Engineer: The target is a type III secretion effector protein from Pseudomonas.

Target sequence: MAITLNVSYPPLSKQTDAYTIKNPQQVTNAFTITEASEAADTLKLGDQEKISQLKEFLKDYDMTSISTAELKKVGRRLFDDGMISERAFGMFISGDGASDANGRQTNTHVKFNGIALFNEQLEDTVAYFKTDPRISKRDGAMDHLQSMVEANQAINALAYFVKSTHSNLSVNERA

Starting minibinder: MRVRVFRYDDDDGLTLFNIWIYDGDDLVAYAEVFQRESDEPPTVTIDDDEVTVTYRNLDGDLVTRRFRVR

Folding the sequences together gives this model.
Amino acid sequence: MAITLNVSYPPLSKQTDAYTIKNPQQVTNAFTITEASEAADTLKLGDQEKISQLKEFLKDYDMTSISTAELKKVGRRLFDDGMISERAFGMFISGDGASDANGRQTNTHVKFNGIALFNEQLEDTVAYFKTDPRISKRDGAMDHLQSMVEANQAINALAYFVKSTHSNLSVNERA
Amino acid sequence: MRVRVFRYDDDDGLTLFNIWIYDGDDLVAYAEVFQRESDEPPTVTIDDDEVTVTYRNLDGDLVTRRFRVR
Repeated sequence: MAITLNVSYPPLSKQTDAYTIKNPQQVTNAFTITEASEAADTLKLGDQEKISQLKEFLKDYDMTSISTAELKKVGRRLFDDGMISERAFGMFISGDGASDANGRQTNTHVKFNGIALFNEQLEDTVAYFKTDPRISKRDGAMDHLQSMVEANQAINALAYFVKSTHSNLSVNERA
Repeated sequence: MRVRVFRYDDDDGLTLFNIWIYDGDDLVAYAEVFQRESDEPPTVTIDDDEVTVTYRNLDGDLVTRRFRVR
């Protein structure tokens, strides 16, 4: 039996619309990173050249005002460089979830707060898992949750580097 | 059993498929599949209480995943 690709992605109970961010101004949460060493560890960055290259790549991005198209480009760079897993990369590709009736992404240039988006999607998934304790035991359910956790860790590490005012961050922030 | 498949492209030749497998209204399995856009999409086969997902992964290897619903 061949697979039909015309089914919309359902974040828990949503259909084809973009996820509606409840707190679009919120930039801090349980994943917020304030230390350079934590941000570097999160993205598996072991040397200053890689950190500098990442900061140069990120110079025109803002994790709090970002589109699905931009998330895809950022995610692809991180994945190709080994900074995130395939699992986390999937969250960057899917973005805000906006899709047409055939399950294809739409409105990929609409900007949103990516930090809020990733955190709220995770919180909604956790809430869904709480509705029935058997949900978390199904094949792939914990992998999906892990994808969201890793994506939250990654986007907060990126946000740290975007906001960093230290061109020589490694000298002052490595433990 | 029902299968819902969602497709997301990274615009650089990769495709992500999110595959949700239901027994009635109950989610019983979930799979994420990455492959090259040029490859055939995943094949999902349902036989009684077993779902099989077959696809060519990013390395070009044919992969088979099996899910038992009980």

Analyst: Every structure and outcome here reflects how a prediction model sees the interface, and none is a laboratory measurement.

Engineer: What does Tyr8Trp/Glu32Gly do to the starting binder?

Analyst: It ranks worse, so the starting design remains the reference. The binder's Tyr8, on strand 1, rests against target Ser94 and Gln105, while Glu32, on strand 3, only grazes target Arg87, His144 and Ser147. The mutant cannot be placed reliably. Tryptophan may be too bulky, or glycine may loosen the strand.

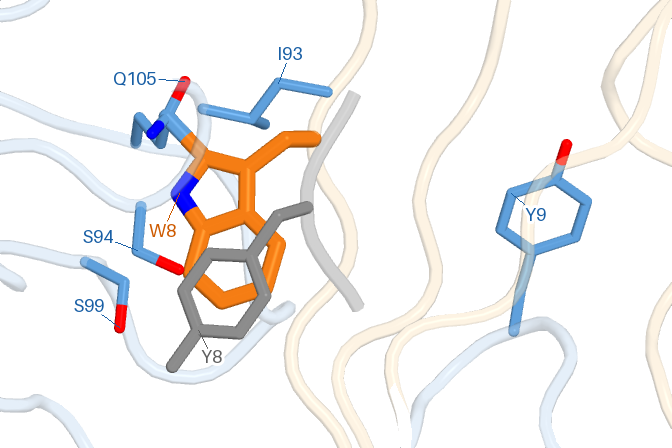
Tyr8Trp near target Ser94 and Gln105, with the old side chain gray, the new one orange and target residues blue. Throughout, dashed lines are the polar contacts of just the one model drawn; some don't hold up in repeat predictions, and the text doesn't count them.

Engineer: How about Arg7Met/Asp10Ser?

Analyst: That pair is predicted to weaken binding and is dropped. The binder's Arg7, on strand 1, lies against target Arg104 despite their shared positive charge. Its loop residue Asp10 forms a salt bridge with target Arg76 and touches target Ile93. Losing that bridge may outweigh any relief from repulsion, though the mutant's own contacts are uncertain.

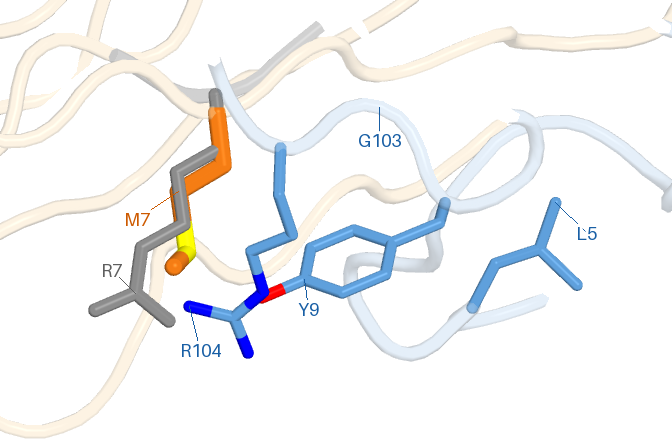
Arg7Met beside target Gly103 and Arg104.

Engineer: And Asp10Leu/Val44Ile?

Analyst: Predicted affinity falls sharply, and the reference stands. No dependable arrangement emerges, but leucine cannot supply the charge that binder Asp10 offers target Arg76. Binder Val44, on strand 4, only brushes target Ile3 beforehand. Both mutants lacking Asp10 suggest that the acid matters, although neither isolates it.

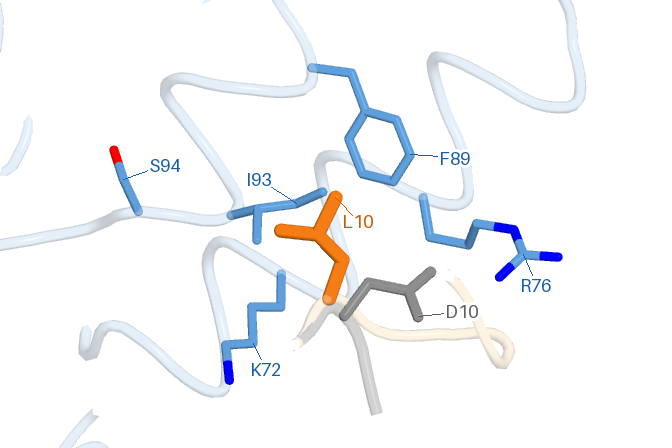
Asp10Leu overlaid on the earlier design's pose, near target Lys72, Arg76 and Ile93.

Engineer: What happens with Leu14Ile/Leu27Asn?

Analyst: It is a far better predicted binder and becomes the reference. On strand 2, binder Leu14 hardly reaches target Arg76, whereas Ile14 settles against both Arg76 and Phe89. Isoleucine branches close to the backbone, which suits strands and may fit this patch better. On strand 3, Leu27 skims target Tyr128, while Asn27 makes a hydrogen bond involving backbone with target Arg138.

Binder Asp26 also gains a salt bridge to that arginine, although binder Arg36 now approaches the similarly charged target Arg76. Either replacement, or both, could account for the gain.

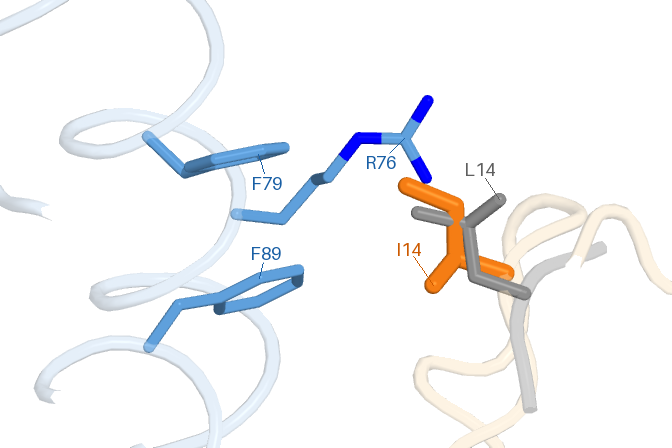
Leu14Ile with target Arg76, Phe79 and Phe89.

Engineer: From there, what does Arg7Asn/Arg65Lys do?

Analyst: It ranks far worse and is set aside. Binder Asn7 keeps the backbone-to-backbone hydrogen bond with target Gly103 and escapes the repulsion from target Arg104, but also stops packing against it. On strand 6, Lys65 loses the faint contact Arg65 has with target Asp139. Binder Phe6 also loses its packing with target Gly103, and binder Asp10 with target Phe89. These losses may cost more than removing the repulsion saves.

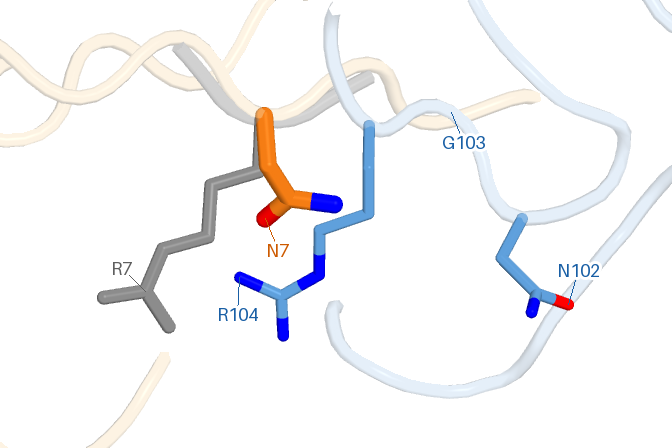
Arg7Asn alongside target Asn102, Gly103 and Arg104.

Engineer: How does Phe6Ala/Asp47Gln fare?

Analyst: It is expected to hurt a great deal, so neither replacement stays. The ring of binder Phe6, on strand 1, lies on target Ser99 and Gly103, where the small alanine holds no lasting contact. Binder position 47, on strand 4, touches target Ala2 with either side chain. The missing ring looks the likelier cause, and new contacts elsewhere, including a backbone hydrogen bond between binder Pro42 and target Val7, do not compensate.

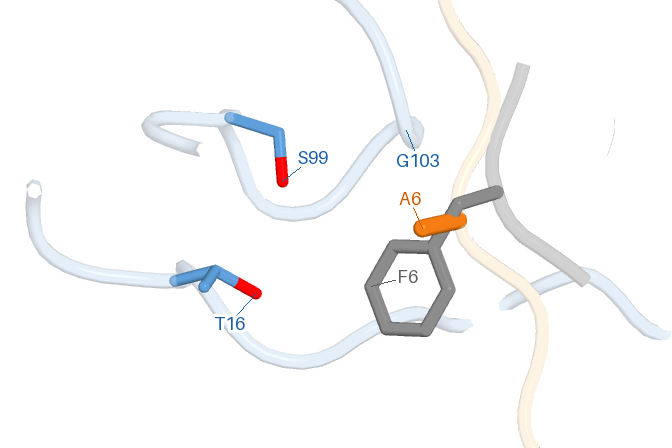
Phe6Ala near target Thr16, Ser99 and Gly103.

Engineer: What about Leu16Phe/Val28Ile?

Analyst: Predicted binding is essentially unchanged, and the reference is kept. On strand 2, binder Phe16 covers target Gly90 and Ile93 as leucine does. On strand 3, Ile28 stays at the fringe of target Arg138 and Asp139, like valine. The binder shifts and picks up contacts, including a salt bridge from its Glu32 to target Arg87, with no net benefit.

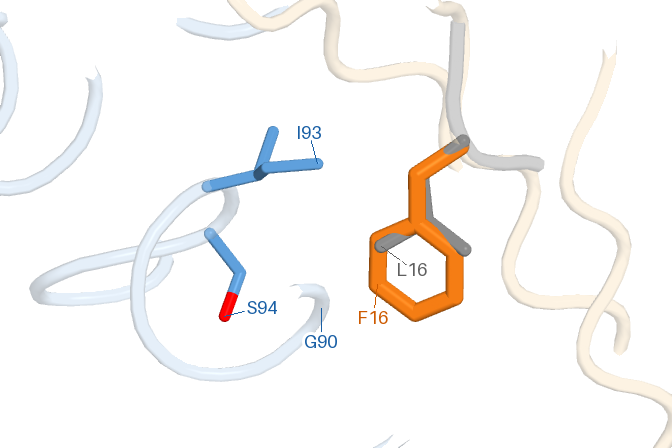
Leu16Phe with target Gly90, Ile93 and Ser94.

Engineer: And Glu32Asp/Phe67Tyr?

Analyst: This is a much poorer predicted binder and is discarded. Binder Asp32 turns a marginal contact with target Arg87 into a salt bridge, and Tyr67, on strand 6, leans on target Asp139 just as phenylalanine does. However, salt bridges vanish between binder Asp11 and target Lys72 and between binder Asp26 and target Arg138, and binder Asp10 leaves target Phe89. The new bridge may come at the expense of more useful contacts.

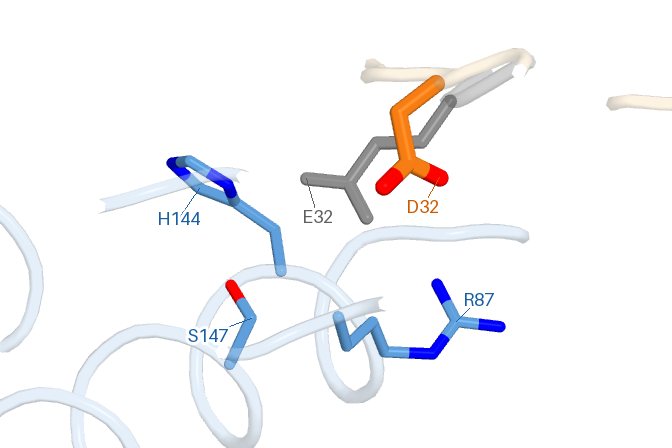
Glu32Asp among target Arg87, His144 and Ser147.

Engineer: What is the result for Phe17Val/Val28Phe?

Analyst: Predicted affinity drops steeply, leaving the reference in place. Binder Phe17, on strand 2, sits against target Val7, while Val28 has only glancing contact with target Arg138 and Asp139. The mutant's position is unresolved. Shrinking the first residue may remove hydrophobic packing, and enlarging the second may crowd its neighbors.

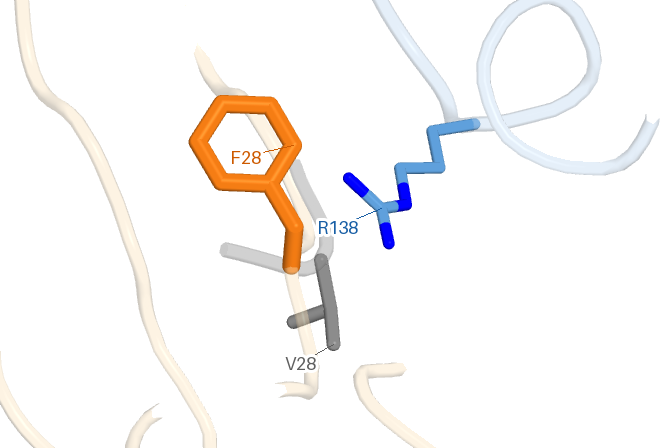
Val28Phe superimposed on the earlier design's pose, beside target Arg138.

Engineer: How does Arg7Glu/Asp26Glu compare?

Analyst: It is predicted to strengthen binding, and both replacements enter the reference. Binder Glu7 exchanges the repulsion from target Arg104 for a salt bridge while still packing against it. Its backbone keeps the hydrogen bond to target Gly103 and adds one to target Gln105. Binder Glu26, by contrast, trades the salt bridge with target Arg138 for a light touch. That points to the charge reversal as the likely benefit, since glutamate offers an attraction that methionine and asparagine cannot, but no mutant tests it alone.

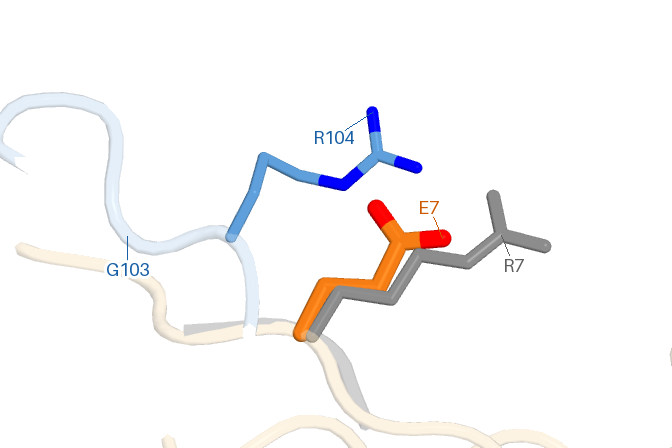
Arg7Glu next to target Gly103 and Arg104.

Engineer: What comes of Arg4Glu/Gly24Ala?

Analyst: The mutant ranks far below the reference and is not kept. Neither binder Arg4, on strand 1, nor Gly24, in a loop, touches the target consistently, and the mutant has no trustworthy placement. The contacts don't explain this result.

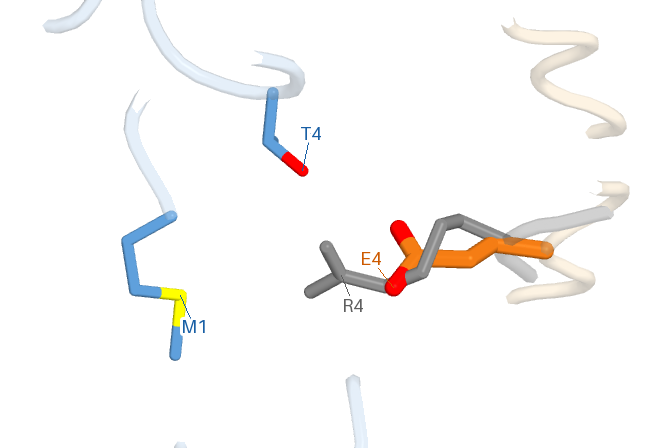
Arg4Glu mapped onto the earlier design's pose, with target Met1 and Thr4.

Engineer: And Arg2Gln/Leu58Ala?

Analyst: Binding is predicted to weaken greatly, so the reference holds. Binder Arg2, on strand 1, has no stable partner in the reference, but the loop residue Leu58 nestles against target Phe79. Alanine may be too short to cover that hydrophobic ring, although the mutant's placement is too uncertain to show it.

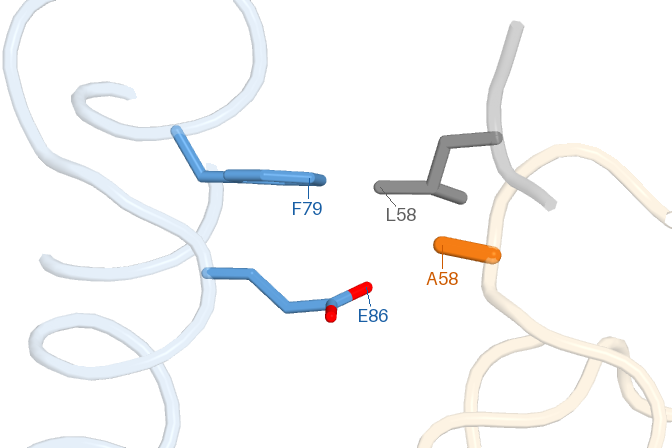
Leu58Ala overlaid on the earlier design's pose, near target Phe79 and Glu86.

Engineer: What about Arg4Tyr/Phe34Glu?

Analyst: It ranks much worse and goes no further. Binder Arg4 has no regular contact to lose, whereas Phe34, on strand 3, lies against target Glu86 and Gly90. A glutamate there would give up nonpolar surface and could repel Glu86. That is an inference, as the mutant has no clear binding geometry.

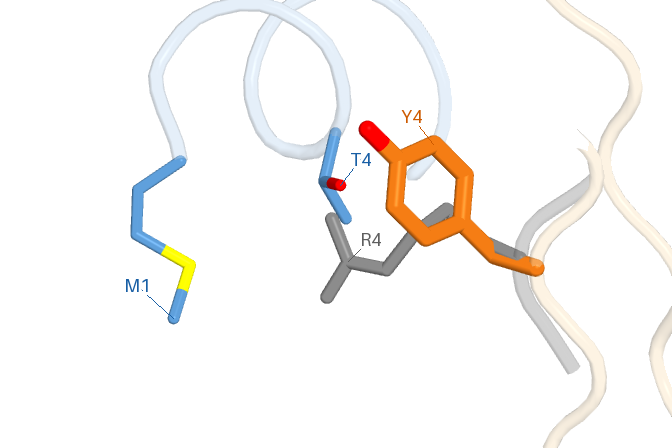
Arg4Tyr placed on the earlier design's pose, with target Met1 and Thr4.

Engineer: How does Ile14Leu/Asn27Leu turn out?

Analyst: Restoring the starting residues is expected to hurt, so the binder keeps Ile14 and Asn27. Leu14 still meets target Arg76 but loses target Phe89. Leu27 gives up the hydrogen bond and merely brushes target Tyr128 and Arg138. Binder Phe34 gains packing with target Phe89 and Ile93, without making up the difference. This supports the Ile14 and Asn27 pair, though it again leaves their effects unseparated.

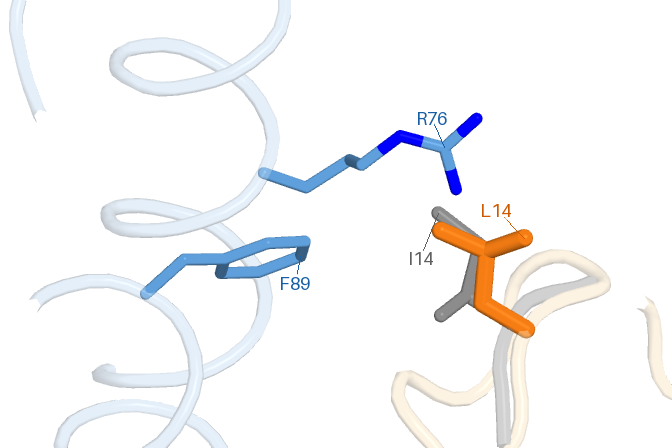
Ile14Leu beside target Arg76 and Phe89.

Engineer: What does Phe6Ala/Tyr22Ile do?

Analyst: It gives a far poorer predicted binder, and the reference is unchanged. Binder Ala6 loses target Ser99 and scarcely reaches target Gly103. Position 22, on strand 2, has no persistent target contact before or after. Binder Glu7 also loses its packing with target Arg104 and its backbone bond to target Gln105, and binder Trp20 leaves target His144. Both mutants carrying Phe6Ala fall far behind, suggesting that the ring helps seat strand 1.

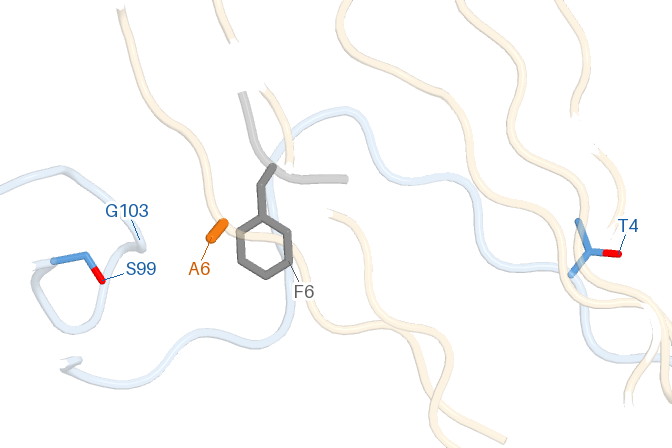
Phe6Ala with target Thr4, Ser99 and Gly103.

Engineer: And Ala29Gly/Phe34Leu?

Analyst: Predicted affinity rises, making this mutant the reference. Binder position 29, on strand 3, only skims target Asp139 either way. Where Phe34 lies on target Glu86 and Gly90, Leu34 meets target Phe89, plausibly a better partner for a nonpolar side chain. Binder Glu32 also gains a hydrogen bond to target Ser147, and binder Leu58 reaches target Glu86. Glycine might permit that adjustment, so the credit belongs to the pair.

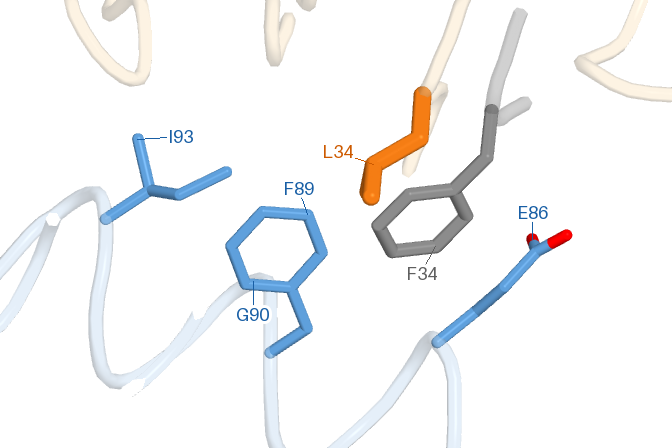
Phe34Leu among target Glu86, Phe89, Gly90 and Ile93.

Engineer: Which design is best overall?

Analyst: The current reference, which carries Arg7Glu/Leu14Ile/Asp26Glu/Leu27Asn/Ala29Gly/Phe34Leu. It ranks far better than the start, and its interface is predicted with confidence.

Final sequence: MRVRVFEYDDDDGITLFNIWIYDGDENVGYAEVLQRESDEPPTVTIDDDEVTVTYRNLDGDLVTRRFRVR

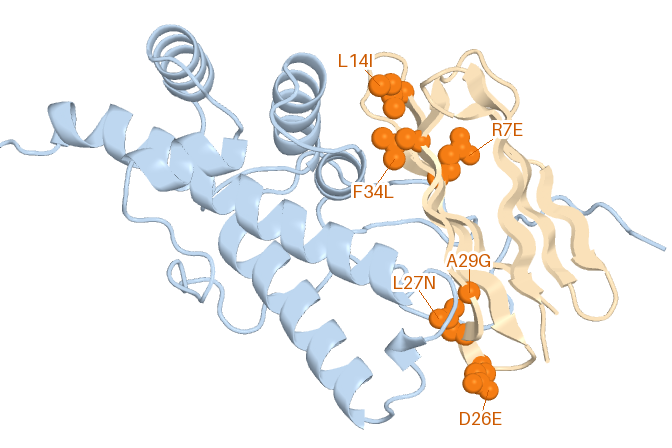
The whole final complex, with the target pale blue, the binder pale orange and side chains that differ from the start as orange spheres.

Engineer: So what does this target want from a binder?

Analyst: The predictions favor acids facing its basic residues. Binder Glu7 pairs with target Arg104, Asp10 and Asp12 with target Arg76, and Asp11 with target Lys72. In the final model, binder Glu26 also bridges to target Arg138, beside the hydrogen bond from Asn27. Backbone pairing ties binder Glu7 to target Gly103 and Gln105, Tyr30 to target Asp139, and Val44 to target Leu5.

For packing, they favor aliphatic side chains at binder positions 14 and 34 around target Phe89, leucine at 58 against target Phe79, and the rings of Phe6 and Tyr8 on strand 1. Position 16 appears to accept leucine or phenylalanine.

They argue against trimming binder Phe6, Phe17 or Leu58, removing the acid at 10, putting an acid at 34, or leaving a positive charge at 7. A new salt bridge is no sure gain when others are lost. Because the replacements all come in pairs, each preference for a single position remains an inference.